# Reading a minibinder's interface with an OTU protein

The target is an OTU protein from Kickxellaceae.

Target sequence: MSDLKETTLSELEARHRKEKKELIAQISSLKRTVAKGDKRKKKEVTAEIEGLNKQLNERHDSELKQLNSTVEQPLESPLQQHQAQETDNTRTETPVSLLNHADVDANDLPLDQVTGGLYGVGAAAKRSSGKKNKAKTRLQRRAEELKRMQDEAEDEAQDMVDMAAVESEAMNKLATSAGLCVMDIRPDGHCLYSAFADQINTYHSQSTSYMEMRKRAAEYMRNHSDDFFPFMVHDNGDMFDSSDFDNYCNRIENTADWGGQQEITALSHALKLPVHIYQTDAPVLRIGEEIYDATDPIRLSYHRHAYGLGEHYNSLHKTA

Starting minibinder: SLEALRRLAERLIARMEERYGELSAERKARLRVAMEAYIQRPDASPRGLAEAFWEFFNEWNRRQ

In silico complex, binder last:
Amino acid sequence: MSDLKETTLSELEARHRKEKKELIAQISSLKRTVAKGDKRKKKEVTAEIEGLNKQLNERHDSELKQLNSTVEQPLESPLQQHQAQETDNTRTETPVSLLNHADVDANDLPLDQVTGGLYGVGAAAKRSSGKKNKAKTRLQRRAEELKRMQDEAEDEAQDMVDMAAVESEAMNKLATSAGLCVMDIRPDGHCLYSAFADQINTYHSQSTSYMEMRKRAAEYMRNHSDDFFPFMVHDNGDMFDSSDFDNYCNRIENTADWGGQQEITALSHALKLPVHIYQTDAPVLRIGEEIYDATDPIRLSYHRHAYGLGEHYNSLHKTA
Amino acid sequence: SLEALRRLAERLIARMEERYGELSAERKARLRVAMEAYIQRPDASPRGLAEAFWEFFNEWNRRQ
Repeated sequence: MSDLKETTLSELEARHRKEKKELIAQISSLKRTVAKGDKRKKKEVTAEIEGLNKQLNERHDSELKQLNSTVEQPLESPLQQHQAQETDNTRTETPVSLLNHADVDANDLPLDQVTGGLYGVGAAAKRSSGKKNKAKTRLQRRAEELKRMQDEAEDEAQDMVDMAAVESEAMNKLATSAGLCVMDIRPDGHCLYSAFADQINTYHSQSTSYMEMRKRAAEYMRNHSDDFFPFMVHDNGDMFDSSDFDNYCNRIENTADWGGQQEITALSHALKLPVHIYQTDAPVLRIGEEIYDATDPIRLSYHRHAYGLGEHYNSLHKTA
Repeated sequence: SLEALRRLAERLIARMEERYGELSAERKARLRVAMEAYIQRPDASPRGLAEAFWEFFNEWNRRQ
């Protein structure tokens, strides 16, 4: 029972960190839409950023309140909030407005408990002479730990922004030299599929969506499992079994899980189009080109450091 | 760890030989070089290694 509570809190905190990183990426993308000197657009984007920060903070706070209520009331199953596997080492990063040294995870979470003891859900704090004293001591130690983690996350976020700027400039130069320009795709878990949809909508006279691209990828992989399944591993290094593969295909179709080269290959075959992936530190990756021939292959750019997310895909458009 | 990732790379090579027949010593050496290059990355992971392996293997098959 206590092990399940600790696991659920840990899983929730990991998801909150990942979502904050995604928000930082979205904010960076929004800021890039503002032309220098466009005060009206700047005001609109600033208001949108504030709304996004508020929405995320309120949701994260509500989820922690619900977990606290569930812990004090015997109603919950730890699996009700089962997330996609958050086993990566990603730290929680806050949006730029949240990184003004008032990390909302620490402040918002504690403040929702009127007693000032939101961190009291853990059993790590040592008990003093009174129950209230014990809860306050645990809350103080938890708050200090969270502050340290927030400071570390802020430093990492700044380093990632610096690397992203260097990569973005190099990608723009690479695209320009190839007669292409980078069309930014929303920096979320759908980005690969949204980039594919943009290429189809722009160059192949169709109206499609990232949802249709996910469906097409999952369908192809299900129908050709022998080409994918043997190469797939879990985060811990264990090989997939057939049940794992079925679950993977369901996640591709029905969640915001990130896509990779296996899904790119599946889409190349499903669409019967070659795919060219531009990279700043490697040759253009060409998929399906030995089988399919097209005037307009799918053209994507791959970014390793975009917006602090790690991997990101944008669409490439011809400039002339 | 680096040792765990190296073991995974060898398991992936063995899986390829099970599926496609024995690979030449030259092909295995090139696979090992490519996988070691990935393994040295600070962000290396088991999933990332499997994807790098898959990418290298598909690139190789394109060239025939």

All structures here are computed, so every effect on binding is a prediction rather than a measurement.

## The target's 233–239 loop and the binder's third helix

Q: The starting design is the first template, the design to which substitutions are made. What does L8A+R47L do to it?

A: The variant is predicted to bind more weakly, and the template stays. Binder L8 rests against target V233, while binder R47 forms a salt bridge with target D235. The variant has no reliable pose, so its contacts are unknown. Shortening a hydrophobic side chain and removing a charge partner could both contribute.

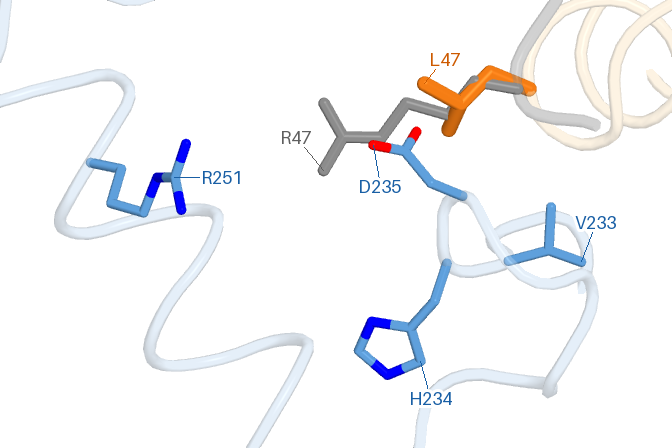
Binder R47L beside target V233, H234, D235 and R251, with the old side chain in gray, the new one in orange and target residues in blue. Throughout, dashed lines are the polar contacts of just the one model drawn; the text goes by what most predictions agree on, which may be fewer bonds.

Q: How does R11Q+R62K compare with the template?

A: It performs about equally in silico and is not kept. Binder R11 lies against target M239, which Q11 only grazes. Binder K62 still touches target E290 but lacks the arginine's hydrogen bond to the backbone of target R286. Neither arginine appears essential.

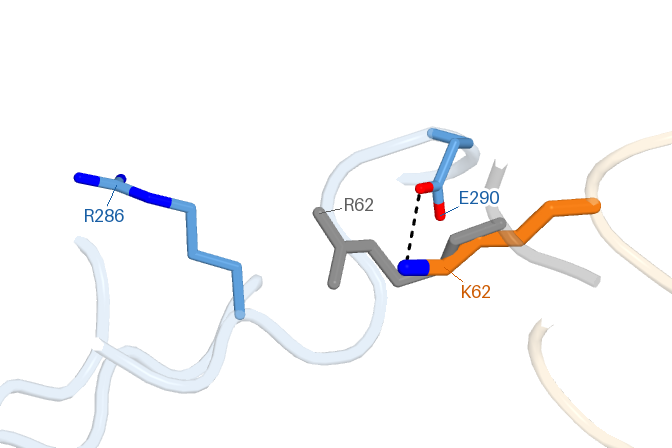
Binder R62K with target R286 and E290.

Q: What follows from R41E+W54N?

A: This design is expected to be a weaker binder and is set aside. Binder W54 spans target F228, F231, Q261, Q262 and T265, a surface that a small, polar asparagine could hardly cover. Losing the ring probably outweighs any relief of repulsion between binder loop residue R41 and target R304, although the variant cannot be placed with confidence.

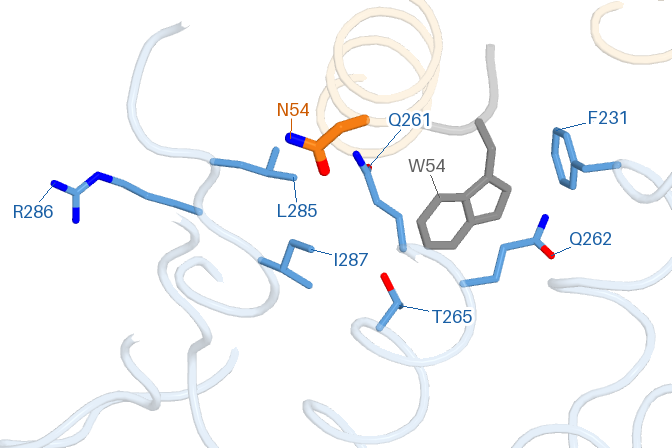
Binder W54N, with the variant laid onto the template's pose, near target F231, Q261, Q262 and T265.

## Around target F231 and D235

Q: What is the effect of A50G+F53L, both in the binder's third helix?

A: The modelled interface improves, and this variant becomes the template. Binder A50 sits against target V233, whereas G50 only brushes V233 and F231. Binder L53 preserves the contact with target F231.

Elsewhere, binder W54 gains a hydrogen bond to the backbone of target D227, and binder R41 is no longer near the like charge of target R304. Binder P46 loses target N236, and binder R62 loses its bond to target R286. Smaller side chains may let the helix settle better around F231, but the credit cannot be divided between them.

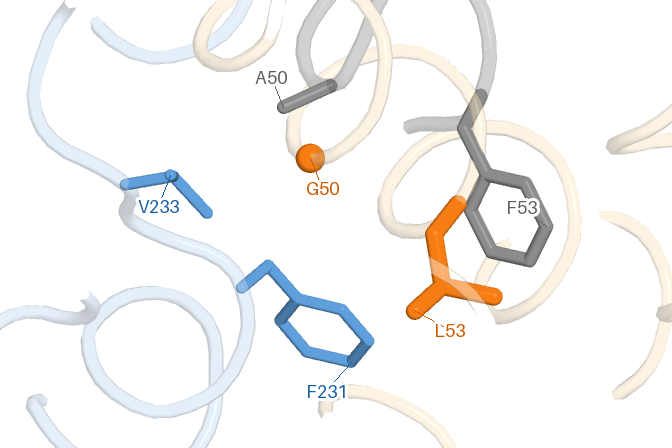
Binder A50G+F53L with target F231 and V233.

Q: How does the template respond to R11S+R47E?

A: The variant underperforms in silico, so neither substitution is kept. Binder S11 retains little of the contact R11 has with target M239. Binder R47 only skims target V233, H234 and D235 in this template, but E47 presses against D235. Repulsion between the two acids is a likely cost.

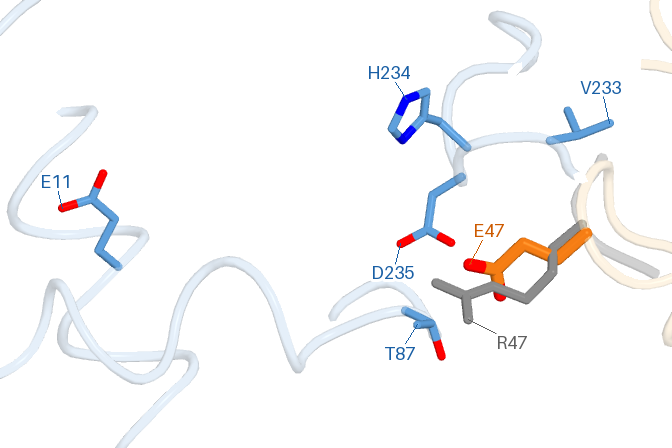
Binder R47E near target V233, H234 and D235.

Q: What happens with the aromatic set G50Y+L53F+F57Y?

A: Binding is predicted to be far weaker, and the template is unchanged. Unlike glycine, binder Y50 lies across target F231, M232, V233 and Q262, and hydrogen bonds to Q262. Binder F53 still meets target F231, but Y57 loses that contact. Binder W54 also loses its bond to target D227, and binder L12 leaves target M239, although R15, R19 and Y20 in the binder's first helix gain contacts. The added bulk plausibly disturbs the fit: new contacts need not make a better interface.

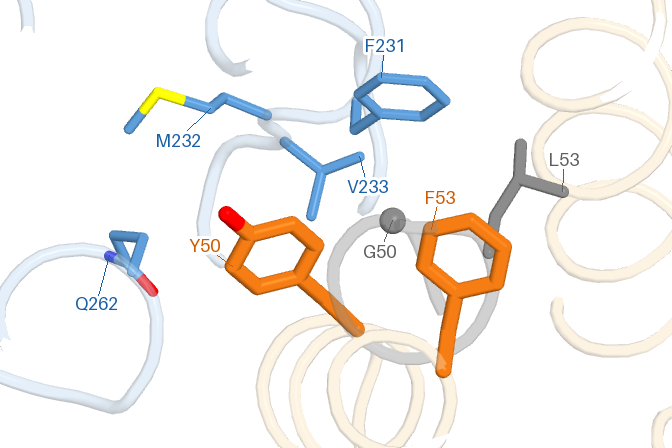
Binder G50Y+L53F with target F231, M232, V233 and Q262.

## The flanks at target D226 and E290

Q: Where does R19T+R62K stand against the template?

A: It is predicted to bind far more tightly and becomes the new template. In the first helix, binder R19 forms a salt bridge with target D226 and touches F229 and P230, while the compact T19 nestles against D226 and P230. Binder K62 adds a salt bridge to the existing contact with target E290.

That charge pair may help, yet R62K forms no such bridge in the earlier round with R11Q, where the prediction is unchanged. The gain could therefore come from T19, from K62 in this setting, or from both.

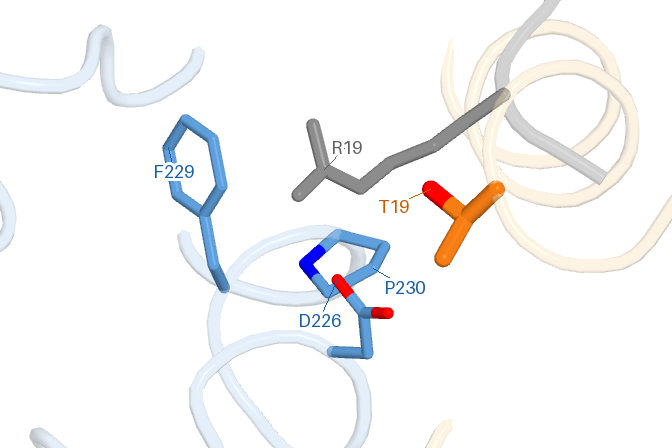
Binder R19T with target D226, F229 and P230.

Q: What does L53R+K62I do?

A: The modelled interface deteriorates sharply, and the pair is dropped. Binder I62 has no lasting contact, so the salt bridge with target E290 is gone. Binder R53 hydrogen bonds to the backbone of target D227, but puts a charge where leucine lay against F231. Other contacts shift too, with binder L8 and R11 leaving target M239. The lost charge pair and the cost of partly burying arginine are both plausible causes.

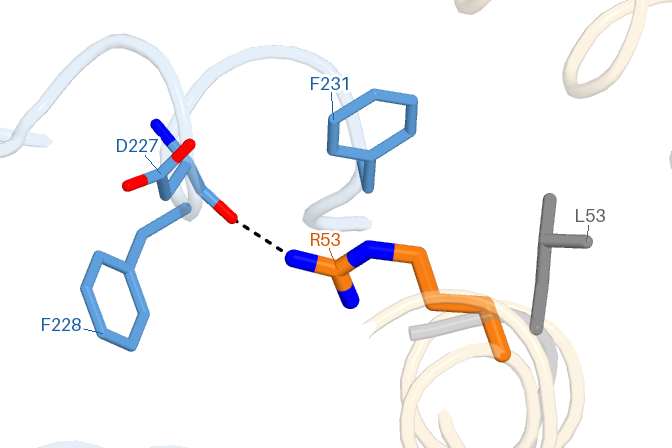
Binder L53R, with the old binder laid onto the new pose, beside target D227, F228 and F231.

## The surface between target F231 and Q262

Q: How does G50I+F57L fare?

A: It is expected to be a much weaker binder, leaving the template in place. No dependable pose emerges, so contacts cannot explain the result. Branched isoleucine may crowd target F231 and V233 where binder G50 leaves room, and leucine may cover F231 less well than the ring of binder F57.

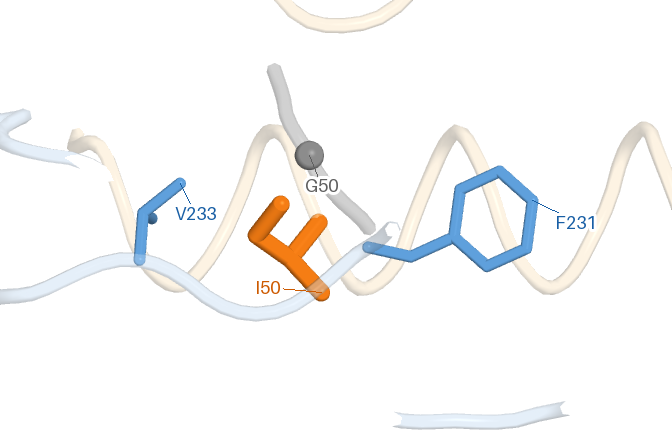
Binder G50I with target F231 and V233.

Q: What comes of E51L+L53T+F57W?

A: This variant outperforms the template in silico and replaces it. Binder E51 hardly reaches target F231, whereas L51 rests on target Q262. Binder T53 and W57 both keep their predecessors' contact with F231. The gain comes despite binder R11 leaving target M239 and binder L12 leaving target V233. An uncharged residue at 51, with a smaller 53 beside a larger ring at 57, may fit this surface better, but the round tests them only together.

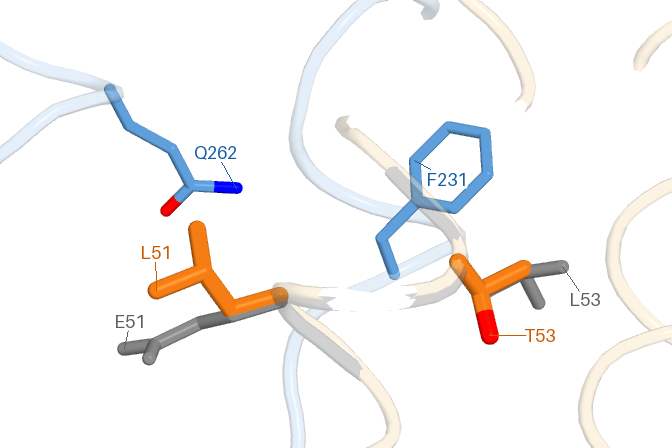
Binder E51L+L53T with target F231 and Q262.

## Along the target from D226 to F240

Q: What is the result of P46A+R47D+G50D?

A: The design is predicted to bind far more weakly and is not adopted. In the template, binder P46 touches target D235 and G237, R47 pairs with D235, and G50 sits lightly by F231 and V233. The variant takes a different pose, with binder A46 on target Q150, D50 on target L146 and D47 just grazing L146. Two new acids near target D235 may make the original site unfavorable.

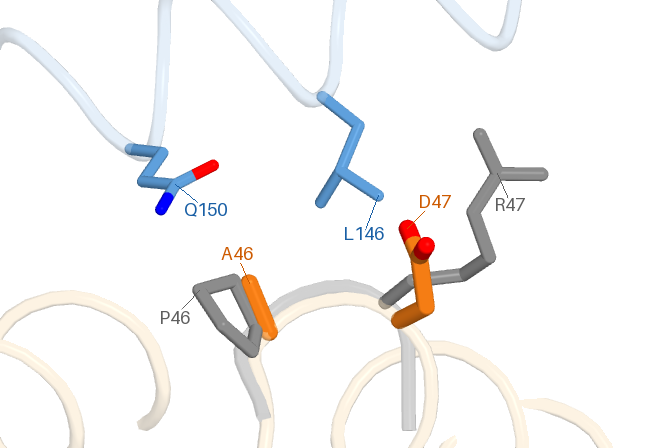
Binder P46A+R47D, with the old binder laid onto the new pose, near target L146 and Q150.

Q: How does R15L+K62H affect the design?

A: It underperforms in silico, and the template holds. Binder R15 stretches over target F229, P230 and M239 and hydrogen bonds to the backbone of F240, while L15 reaches only P230. Binder H62, shorter than lysine and mostly neutral, loses the salt bridge with target E290. Both positions seem to benefit from a long side chain with a charged tip.

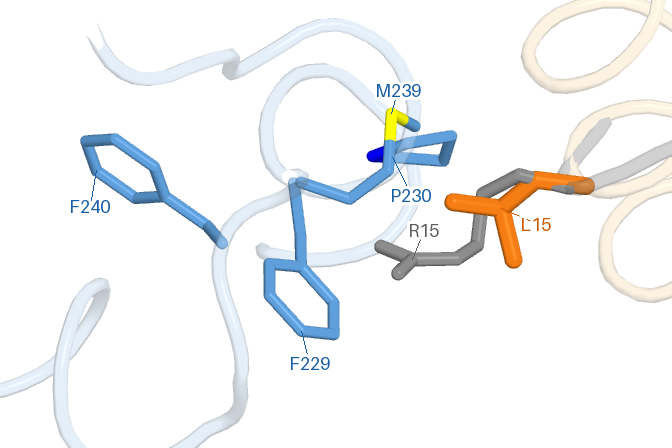
Binder R15L with target F229, P230, M239 and F240.

Q: What about R47I+G50N+L51V?

A: The modelled interface deteriorates greatly, so none of these is carried forward. Binder I47 touches target D235 without arginine's salt bridge, and V51 gives up leucine's hold on target Q262, scarcely reaching Q261. Binder N50 contacts target F231 and V233 and hydrogen bonds to the F231 backbone, while binder E55 gains a bond to Q261. These additions apparently cannot offset the losses, or the extra bulk at 50 is itself a cost.

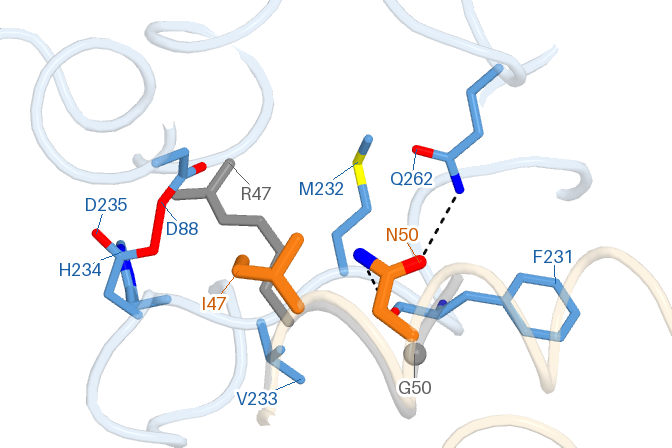
Binder R47I+G50N near target F231, V233, D235 and Q262.

Q: How does Y20F+A25P compare?

A: Predicted binding is about the same, and the template is retained. Without the tyrosine hydroxyl, binder F20 loses a hydrogen bond to the backbone of target D226, but it keeps F231 and adds P230, perhaps an even trade. Binder L8 also loses target M239. Position 25, in the binder's second helix, makes no consistent contact as either alanine or proline.

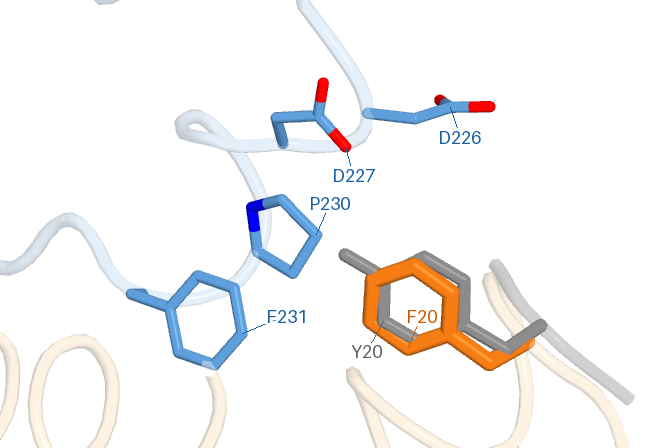
Binder Y20F with target D226, D227, P230 and F231.

## The whole interface

The best design in the series carries R19T+A50G+E51L+F53T+F57W+R62K. Its interface is modelled with confidence, and it is expected to be a far stronger binder than the starting design.

Its sequence: SLEALRRLAERLIARMEETYGELSAERKARLRVAMEAYIQRPDASPRGLGLATWEFWNEWNKRQ

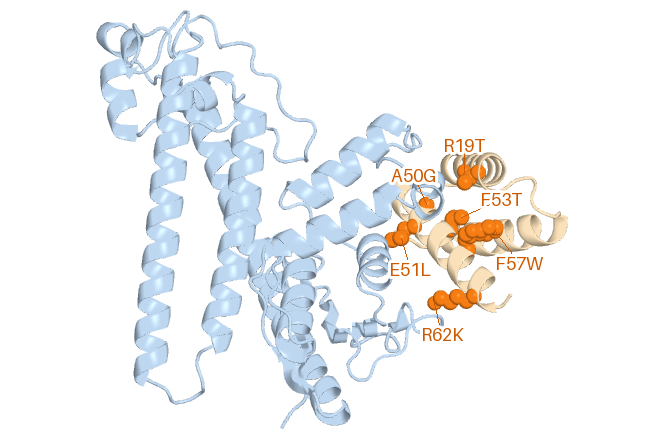
The whole final complex, with the target in pale blue, the binder in pale orange and side chains that differ from the start as orange spheres.

Because every round combines substitutions, preferences at single positions are inferences. The predictions favor a binder that surrounds target F231 with L12, M16 and an aromatic residue at 20 from the first helix, and with tryptophans at 54 and 57 from the third. They also favor glycine at binder position 50, a modest uncharged residue such as threonine or leucine at 53, and leucine at 51 against target Q262.

Around that center, the favored binder has R15 reaching the backbone of target F240, R47 paired with target D235, and K62 paired with target E290. Binder L8 covers target V233 and M239, and a compact T19 lies by target D226 and P230.

The predictions weigh against large side chains at binder position 50, acids or hydrophobic residues at 47, arginine at 53, a small polar residue at 54, leucine or tyrosine at 57, and loss of the positive charges at 15 and 62.